Scientist: How can a nanobody grip exposed methionines on a charged helix while also pairing with the backbone of the loop beside it? That is the problem at this site on a YCII-related domain-containing protein from Micrococcaceae.

The target is: MTAGDDPFGTTRQGRPVKKFMVLYTSPKPAEEALAEASPEAAEAGMKMWMDWAAKAGDGIVDLGTPLGGTKVLDGSSIADAEATLGGYSIIQADDLDAAVALMKGHPHFMSGEGATIQIHETLDIPGM

The starting nanobody is: EVQLVESGGGLVKPGGSLRLSCAASGFTISDYLMAWFRQAPGKEREFVSAIGPDGDTIYADSVKGRFTISRDNAKNSLYLQMNSLRAEDTAVYYCAAINRDPNGENKLYWGQGTLVTVSS

Co-folded model of the target and the binder:
Amino acid sequence: MTAGDDPFGTTRQGRPVKKFMVLYTSPKPAEEALAEASPEAAEAGMKMWMDWAAKAGDGIVDLGTPLGGTKVLDGSSIADAEATLGGYSIIQADDLDAAVALMKGHPHFMSGEGATIQIHETLDIPGM
Amino acid sequence: EVQLVESGGGLVKPGGSLRLSCAASGFTISDYLMAWFRQAPGKEREFVSAIGPDGDTIYADSVKGRFTISRDNAKNSLYLQMNSLRAEDTAVYYCAAINRDPNGENKLYWGQGTLVTVSS
Repeated sequence: MTAGDDPFGTTRQGRPVKKFMVLYTSPKPAEEALAEASPEAAEAGMKMWMDWAAKAGDGIVDLGTPLGGTKVLDGSSIADAEATLGGYSIIQADDLDAAVALMKGHPHFMSGEGATIQIHETLDIPGM
Repeated sequence: EVQLVESGGGLVKPGGSLRLSCAASGFTISDYLMAWFRQAPGKEREFVSAIGPDGDTIYADSVKGRFTISRDNAKNSLYLQMNSLRAEDTAVYYCAAINRDPNGENKLYWGQGTLVTVSS
């Protein structure tokens, strides 16, 4: 079986799936949100993410992690920055519309006002 | 190379008990989040229980108090003790892991499942 196969579904033989970078933005840095969460809130959040993971199945290539400490480099300087990207995942699907469908109802939308999910198609590197 | 193999499913009467096992290979079970999921006929797969690296456990409301997740790090195995079984617990039960594969990804791995049937 190839990586990411879902026991509840089948990947069509010979048809490549596309990979997508998913970026979670948060109105609050992930480190702060994690530190402030009550045990009950953390448990509820984990249950919702696990339910989403079950539905997405083999569409998940990398569940990802929360993101924290952030620095910005512009070629001449290095600065600390607020961690506006709160996490990432890597998913696979036939096309962008299918990738969007995998993310509908994702628990991240319940994390606070202004929470967004960006889905970016990865592109092949020529010759690689 | 990463494998999850479930066993212990079967037919049991309501009120009975079963213990499910999941043998893991290719990674160290105590370093990662391990979980049980289930899928009843015609329904979406749903979360049952999880145990984290620190030993903290989480249960779906429908099974809390009846099911107990545990692991044996020496045997690299995950368990689900299911007591007071009900007809609605009938499902294929899946062992799952969020683990780092050889490419450094936090991949969600699934076993092949073991059938539990609760019936008079």

Colleague: Every binding effect here is a prediction from computed structures, not a measurement. Numbering runs sequentially along each chain, without an antibody scheme, and residues are the nanobody's unless marked as the target's. Initially, framework Phe37 and Phe47 cover target Met50, while Glu44, Asp61 and Lys64 form salt bridges with target Lys55, Lys47 and Glu43, respectively. Each step is compared with the reference, the best design so far.

Scientist: What does G52Y+E105L do?

Colleague: It ranks higher and becomes the reference. In CDR2, Tyr52 reaches target Met46, where glycine had no lasting contact, though Ile58 loses target Lys47. In CDR3, Leu105 lies against target Asp62 as glutamate did. Covering methionine and removing an acid beside an acid could each help.

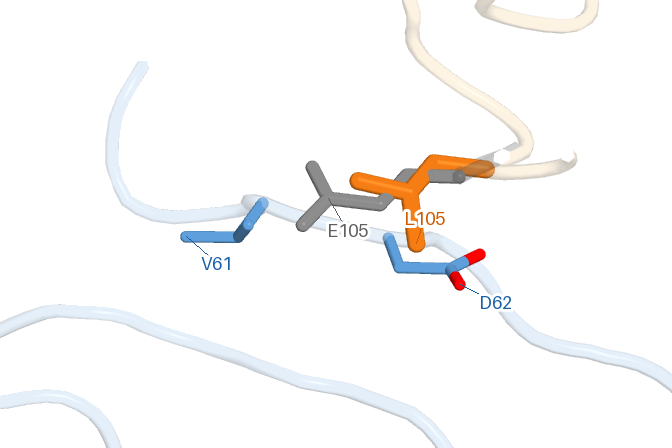
E105L beside target Val61 and Asp62, with the old side chain gray, the new one orange and target residues blue. Here and below, any dashes link polar atoms that lie close in one sampled model; the text follows the consensus of the predictions, so the two can differ.

Scientist: And I58K+I98M+N106S?

Colleague: That scores far below the reference, with no reliable placement on the target. Ile58 had touched target Glu43 and Met46, Ile98 target Met50 and Leu63, and Asn106 had hydrogen-bonded along target Asp62 to Gly64. Both helix and loop contacts are at stake, so no single swap takes the blame.

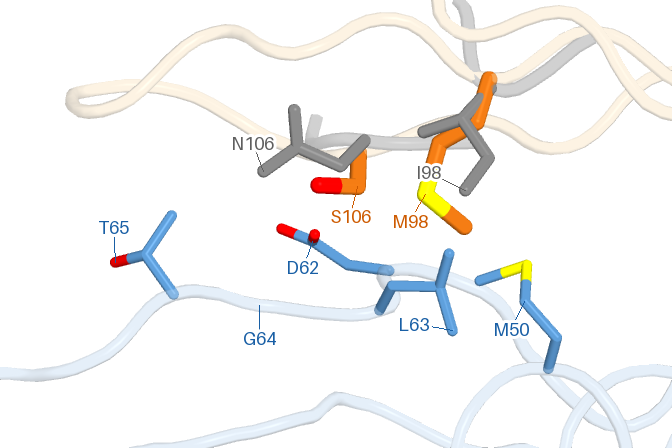
N106S+I98M overlaid on the earlier pose, with target Met50 and Asp62 to Thr65.

Scientist: What about I58R+L105H?

Colleague: It is expected to be a much weaker binder, and its position is uncertain. Both swaps replace aliphatic side chains with polar ones, beside target Met46 and Asp62. Arginine might attract target Glu43, but perhaps cannot replace isoleucine's packing.

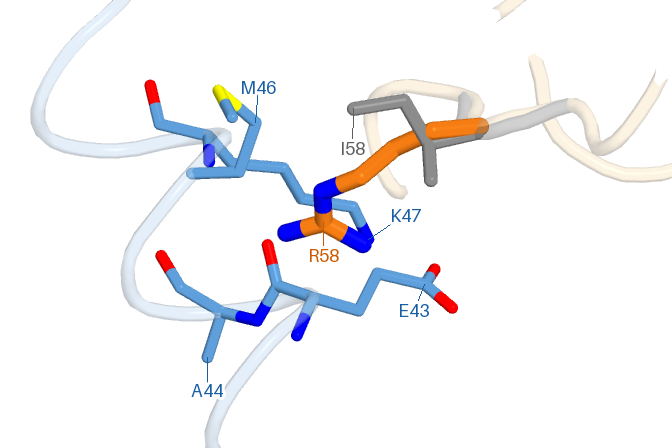
I58R overlaid on the earlier pose, with target Glu43, Met46 and Lys47.

Scientist: How does L33E+I58A fare?

Colleague: It ranks far lower, without a dependable binding mode. Leu33 in CDR1 only grazed target Met50, but glutamate would bring charge near that greasy side chain. Alanine at 58 would offer target Met46 less surface.

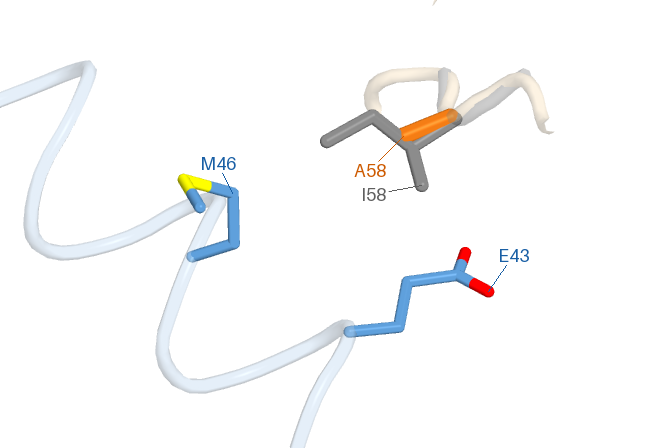
I58A overlaid on the earlier pose, with target Glu43 and Met46.

Scientist: And L33A+L105N?

Colleague: The pair is predicted to impair binding severely, leaving no trustworthy pose. Both leucines go, one near target Met50 and one against target Asp62. Lost nonpolar surface is a plausible cause.

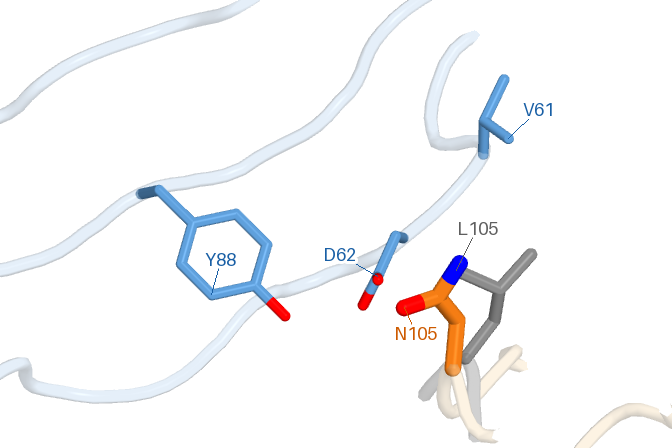
L105N overlaid on the earlier pose, with target Val61, Asp62 and Tyr88.

Scientist: What comes of L105F+N106Q?

Colleague: It scores below the reference. Phe105 keeps target Asp62 and adds target Val61 and Ile90, while Gln106 preserves asparagine's hydrogen bonds to the loop. These contacts don't explain the decline.

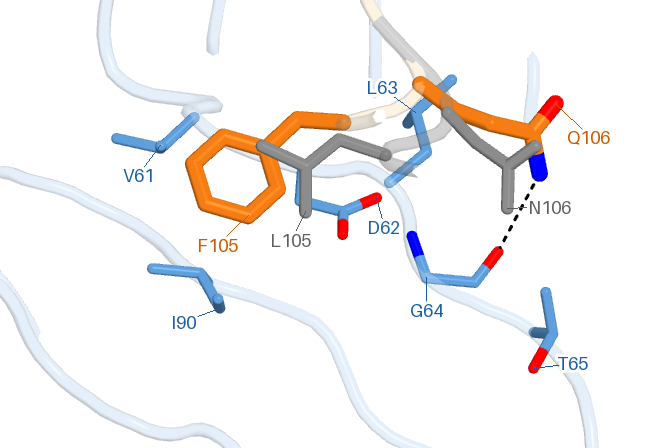
N106Q+L105F with target Val61 to Thr65 and Ile90.

Scientist: Where does Y52L+L105N land?

Colleague: It ranks lower. Leu52 loses tyrosine's contact with target Met46, while Asn105 still meets target Asp62. The nanobody shifts, bringing Leu33 onto target Met46 and Ile58 onto target Lys47. The missing ring may matter, though this step doesn't isolate it.

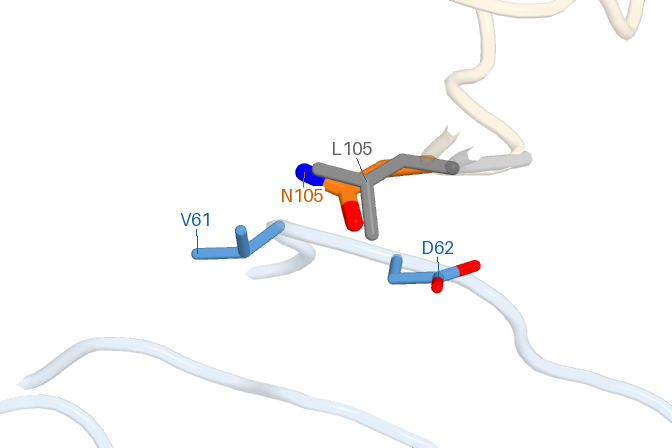
L105N beside target Val61 and Asp62.

Scientist: Suppose the step is I58R+N106Y+K107T?

Colleague: A much weaker binder is expected, with no well-defined arrangement. Arginine would put charge by target Met46, tyrosine adds bulk where Asn106 bonded to the target loop, and threonine replaces a lysine that brushed target Val61. Any could contribute.

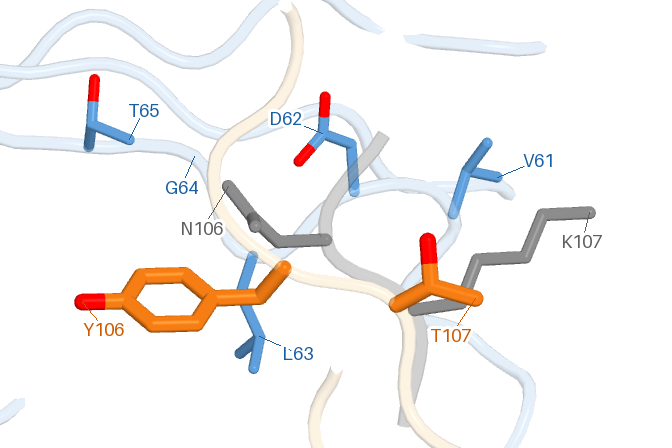
N106Y+K107T overlaid on the earlier pose, with target Val61 to Thr65.

Scientist: And I58R+Y59W, both in CDR2?

Colleague: That scores far below the reference and cannot be placed reliably. Tyr59 bonded to target Lys47 through its backbone, which tryptophan could in principle also do. Suspicion therefore falls on the recurring arginine, although tryptophan's bulk may hurt too.

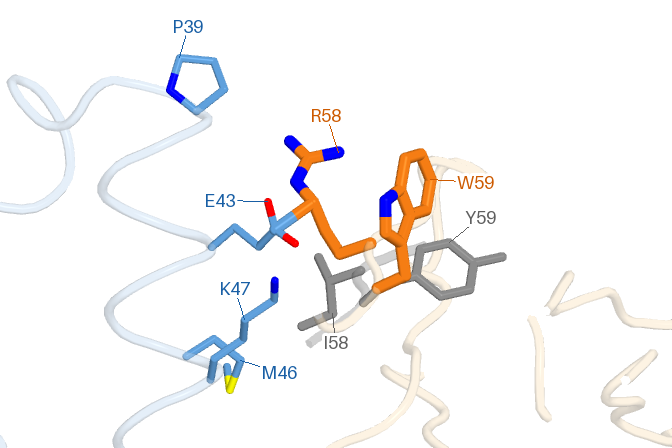
I58R+Y59W with target Pro39, Glu43, Met46 and Lys47.

Scientist: What about N103S+N106L+L108M, all in CDR3?

Colleague: This is predicted to improve binding and becomes the reference. Leu106 keeps the backbone hydrogen bonds to target Asp62 and Leu63, trading a bond to target Gly64 for packing against target Leu63. Met108 retains target Ala53 and also reaches that leucine. Position 103 makes no stable contact either way. Better nonpolar coverage of target Leu63 may be the reason.

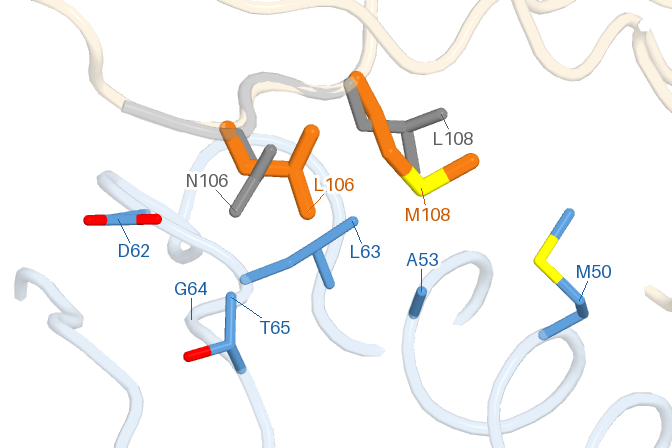
N106L+L108M with target Met50, Ala53 and Asp62 to Thr65.

Scientist: How does D56S+N99G compare?

Colleague: It scores above the reference, and both swaps carry forward. Neither position, in CDR2 and CDR3 respectively, steadily touches the target before or after. Elsewhere, Ala50 replaces Leu33 against target Met50, and Arg45 leaves target Ala54. The effect may be indirect, through loop shape, but the contacts don't settle it.

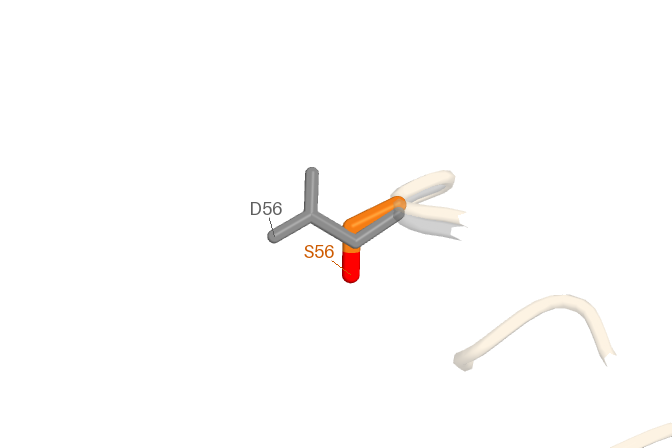
D56S, with no target residue near enough to be drawn.

Scientist: And Y52F+L106P?

Colleague: It ranks far lower, with no convincing pose. Phenylalanine keeps the ring that met target Met46 but drops the hydroxyl. Proline lacks a backbone NH and constrains the chain, so it plausibly disrupts pairing with target Asp62 and Leu63, though the two effects aren't separated.

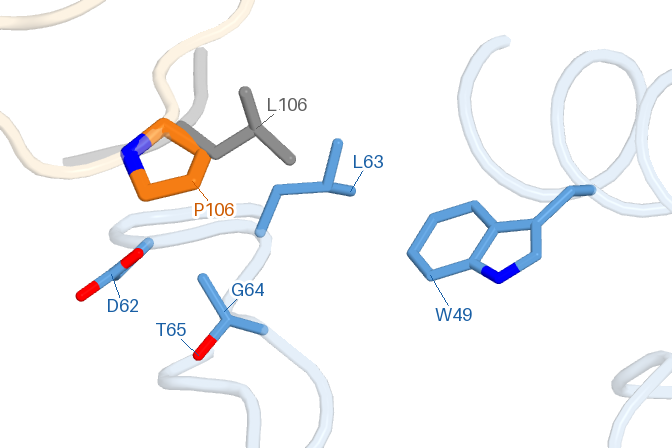
L106P with target Trp49 and Asp62 to Thr65.

Scientist: What does I98V+L105V+L106N give?

Colleague: It is predicted to impair binding greatly. Yet Val98 keeps target Met50 and adds target Leu63, Val105 keeps target Asp62, and Asn106 regains the bond to target Gly64. Elsewhere, Ala50 leaves target Met50 and Lys107 loses its hydrogen bond to target Val61, while Leu33 gains target Met46 and Arg45 target Ala54. Smaller side chains may fit less snugly, but the contacts hardly explain so large a drop.

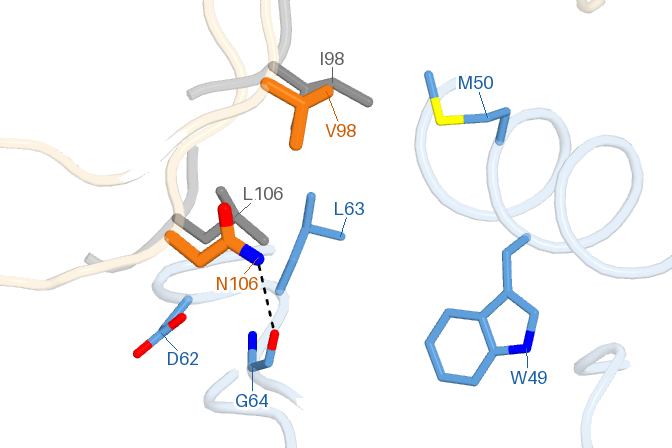
L106N+I98V with target Trp49, Met50 and Asp62 to Gly64.

Scientist: How about I58K+L105N?

Colleague: That is expected to be a far weaker binder, its placement unresolved. Nonpolar side chains against target Met46 and Asp62 give way to a charge and an amide, which may loosen the hold on helix and loop together.

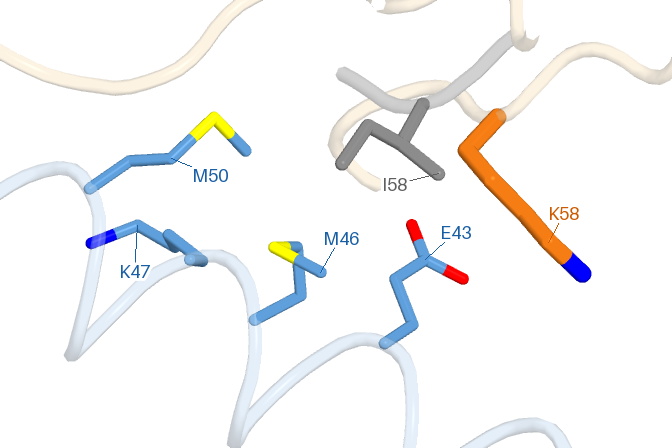
I58K with target Glu43, Met46, Lys47 and Met50.

Scientist: And L33Y+L106R?

Colleague: It scores far below the reference. Tyr33 rests on target Met46 and Met50, which leucine only skimmed. Arg106 keeps the backbone bonds and adds one to target Gly64, but stops packing against target Leu63. That loss, or crowding by tyrosine, may outweigh the gains.

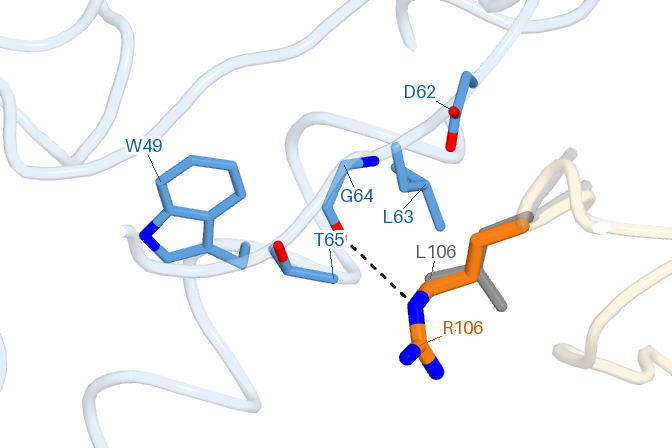
L106R with target Trp49 and Asp62 to Thr65.

Scientist: Which design is best overall?

Colleague: The one carrying G52Y+D56S+N99G+N103S+E105L+N106L+L108M. It ranks far higher than the start, and its interface is confidently predicted.

Its sequence is: EVQLVESGGGLVKPGGSLRLSCAASGFTISDYLMAWFRQAPGKEREFVSAIYPDGSTIYADSVKGRFTISRDNAKNSLYLQMNSLRAEDTAVYYCAAIGRDPSGLLKMYWGQGTLVTVSS

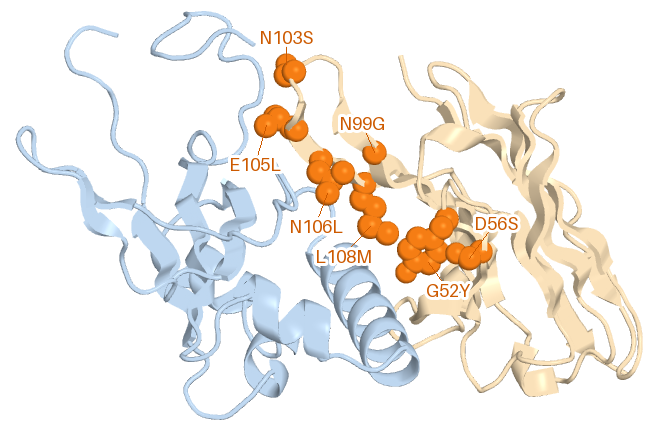
The final complex, with the target pale blue, the nanobody pale orange and side chains that differ from the start as orange spheres.

Scientist: So what does this target want from a binder?

Colleague: The predictions favor nonpolar cover for the helix: Tyr52 and Ile58 on target Met46, and Phe37, Phe47, Ala50 and Ile98 on target Met50. Salt bridges from Glu44, Asp61 and Lys64 flank that patch, though no swap tests them. Along the target loop, they favor leucine at 105 beside target Asp62, and leucine at 106, which combines backbone pairing with packing on target Leu63. Lys107 bonds to the backbone of target Val61, and Met108 covers target Ala53.

They disfavor designs with a positive charge or alanine at 58, proline or arginine at 106, or glutamate, alanine or tyrosine at 33. Polar, aromatic or smaller replacements for Leu105 also appear in lower-ranking designs. Because every step combines swaps, these preferences remain inferences, and extra contacts alone do not ensure stronger predicted binding.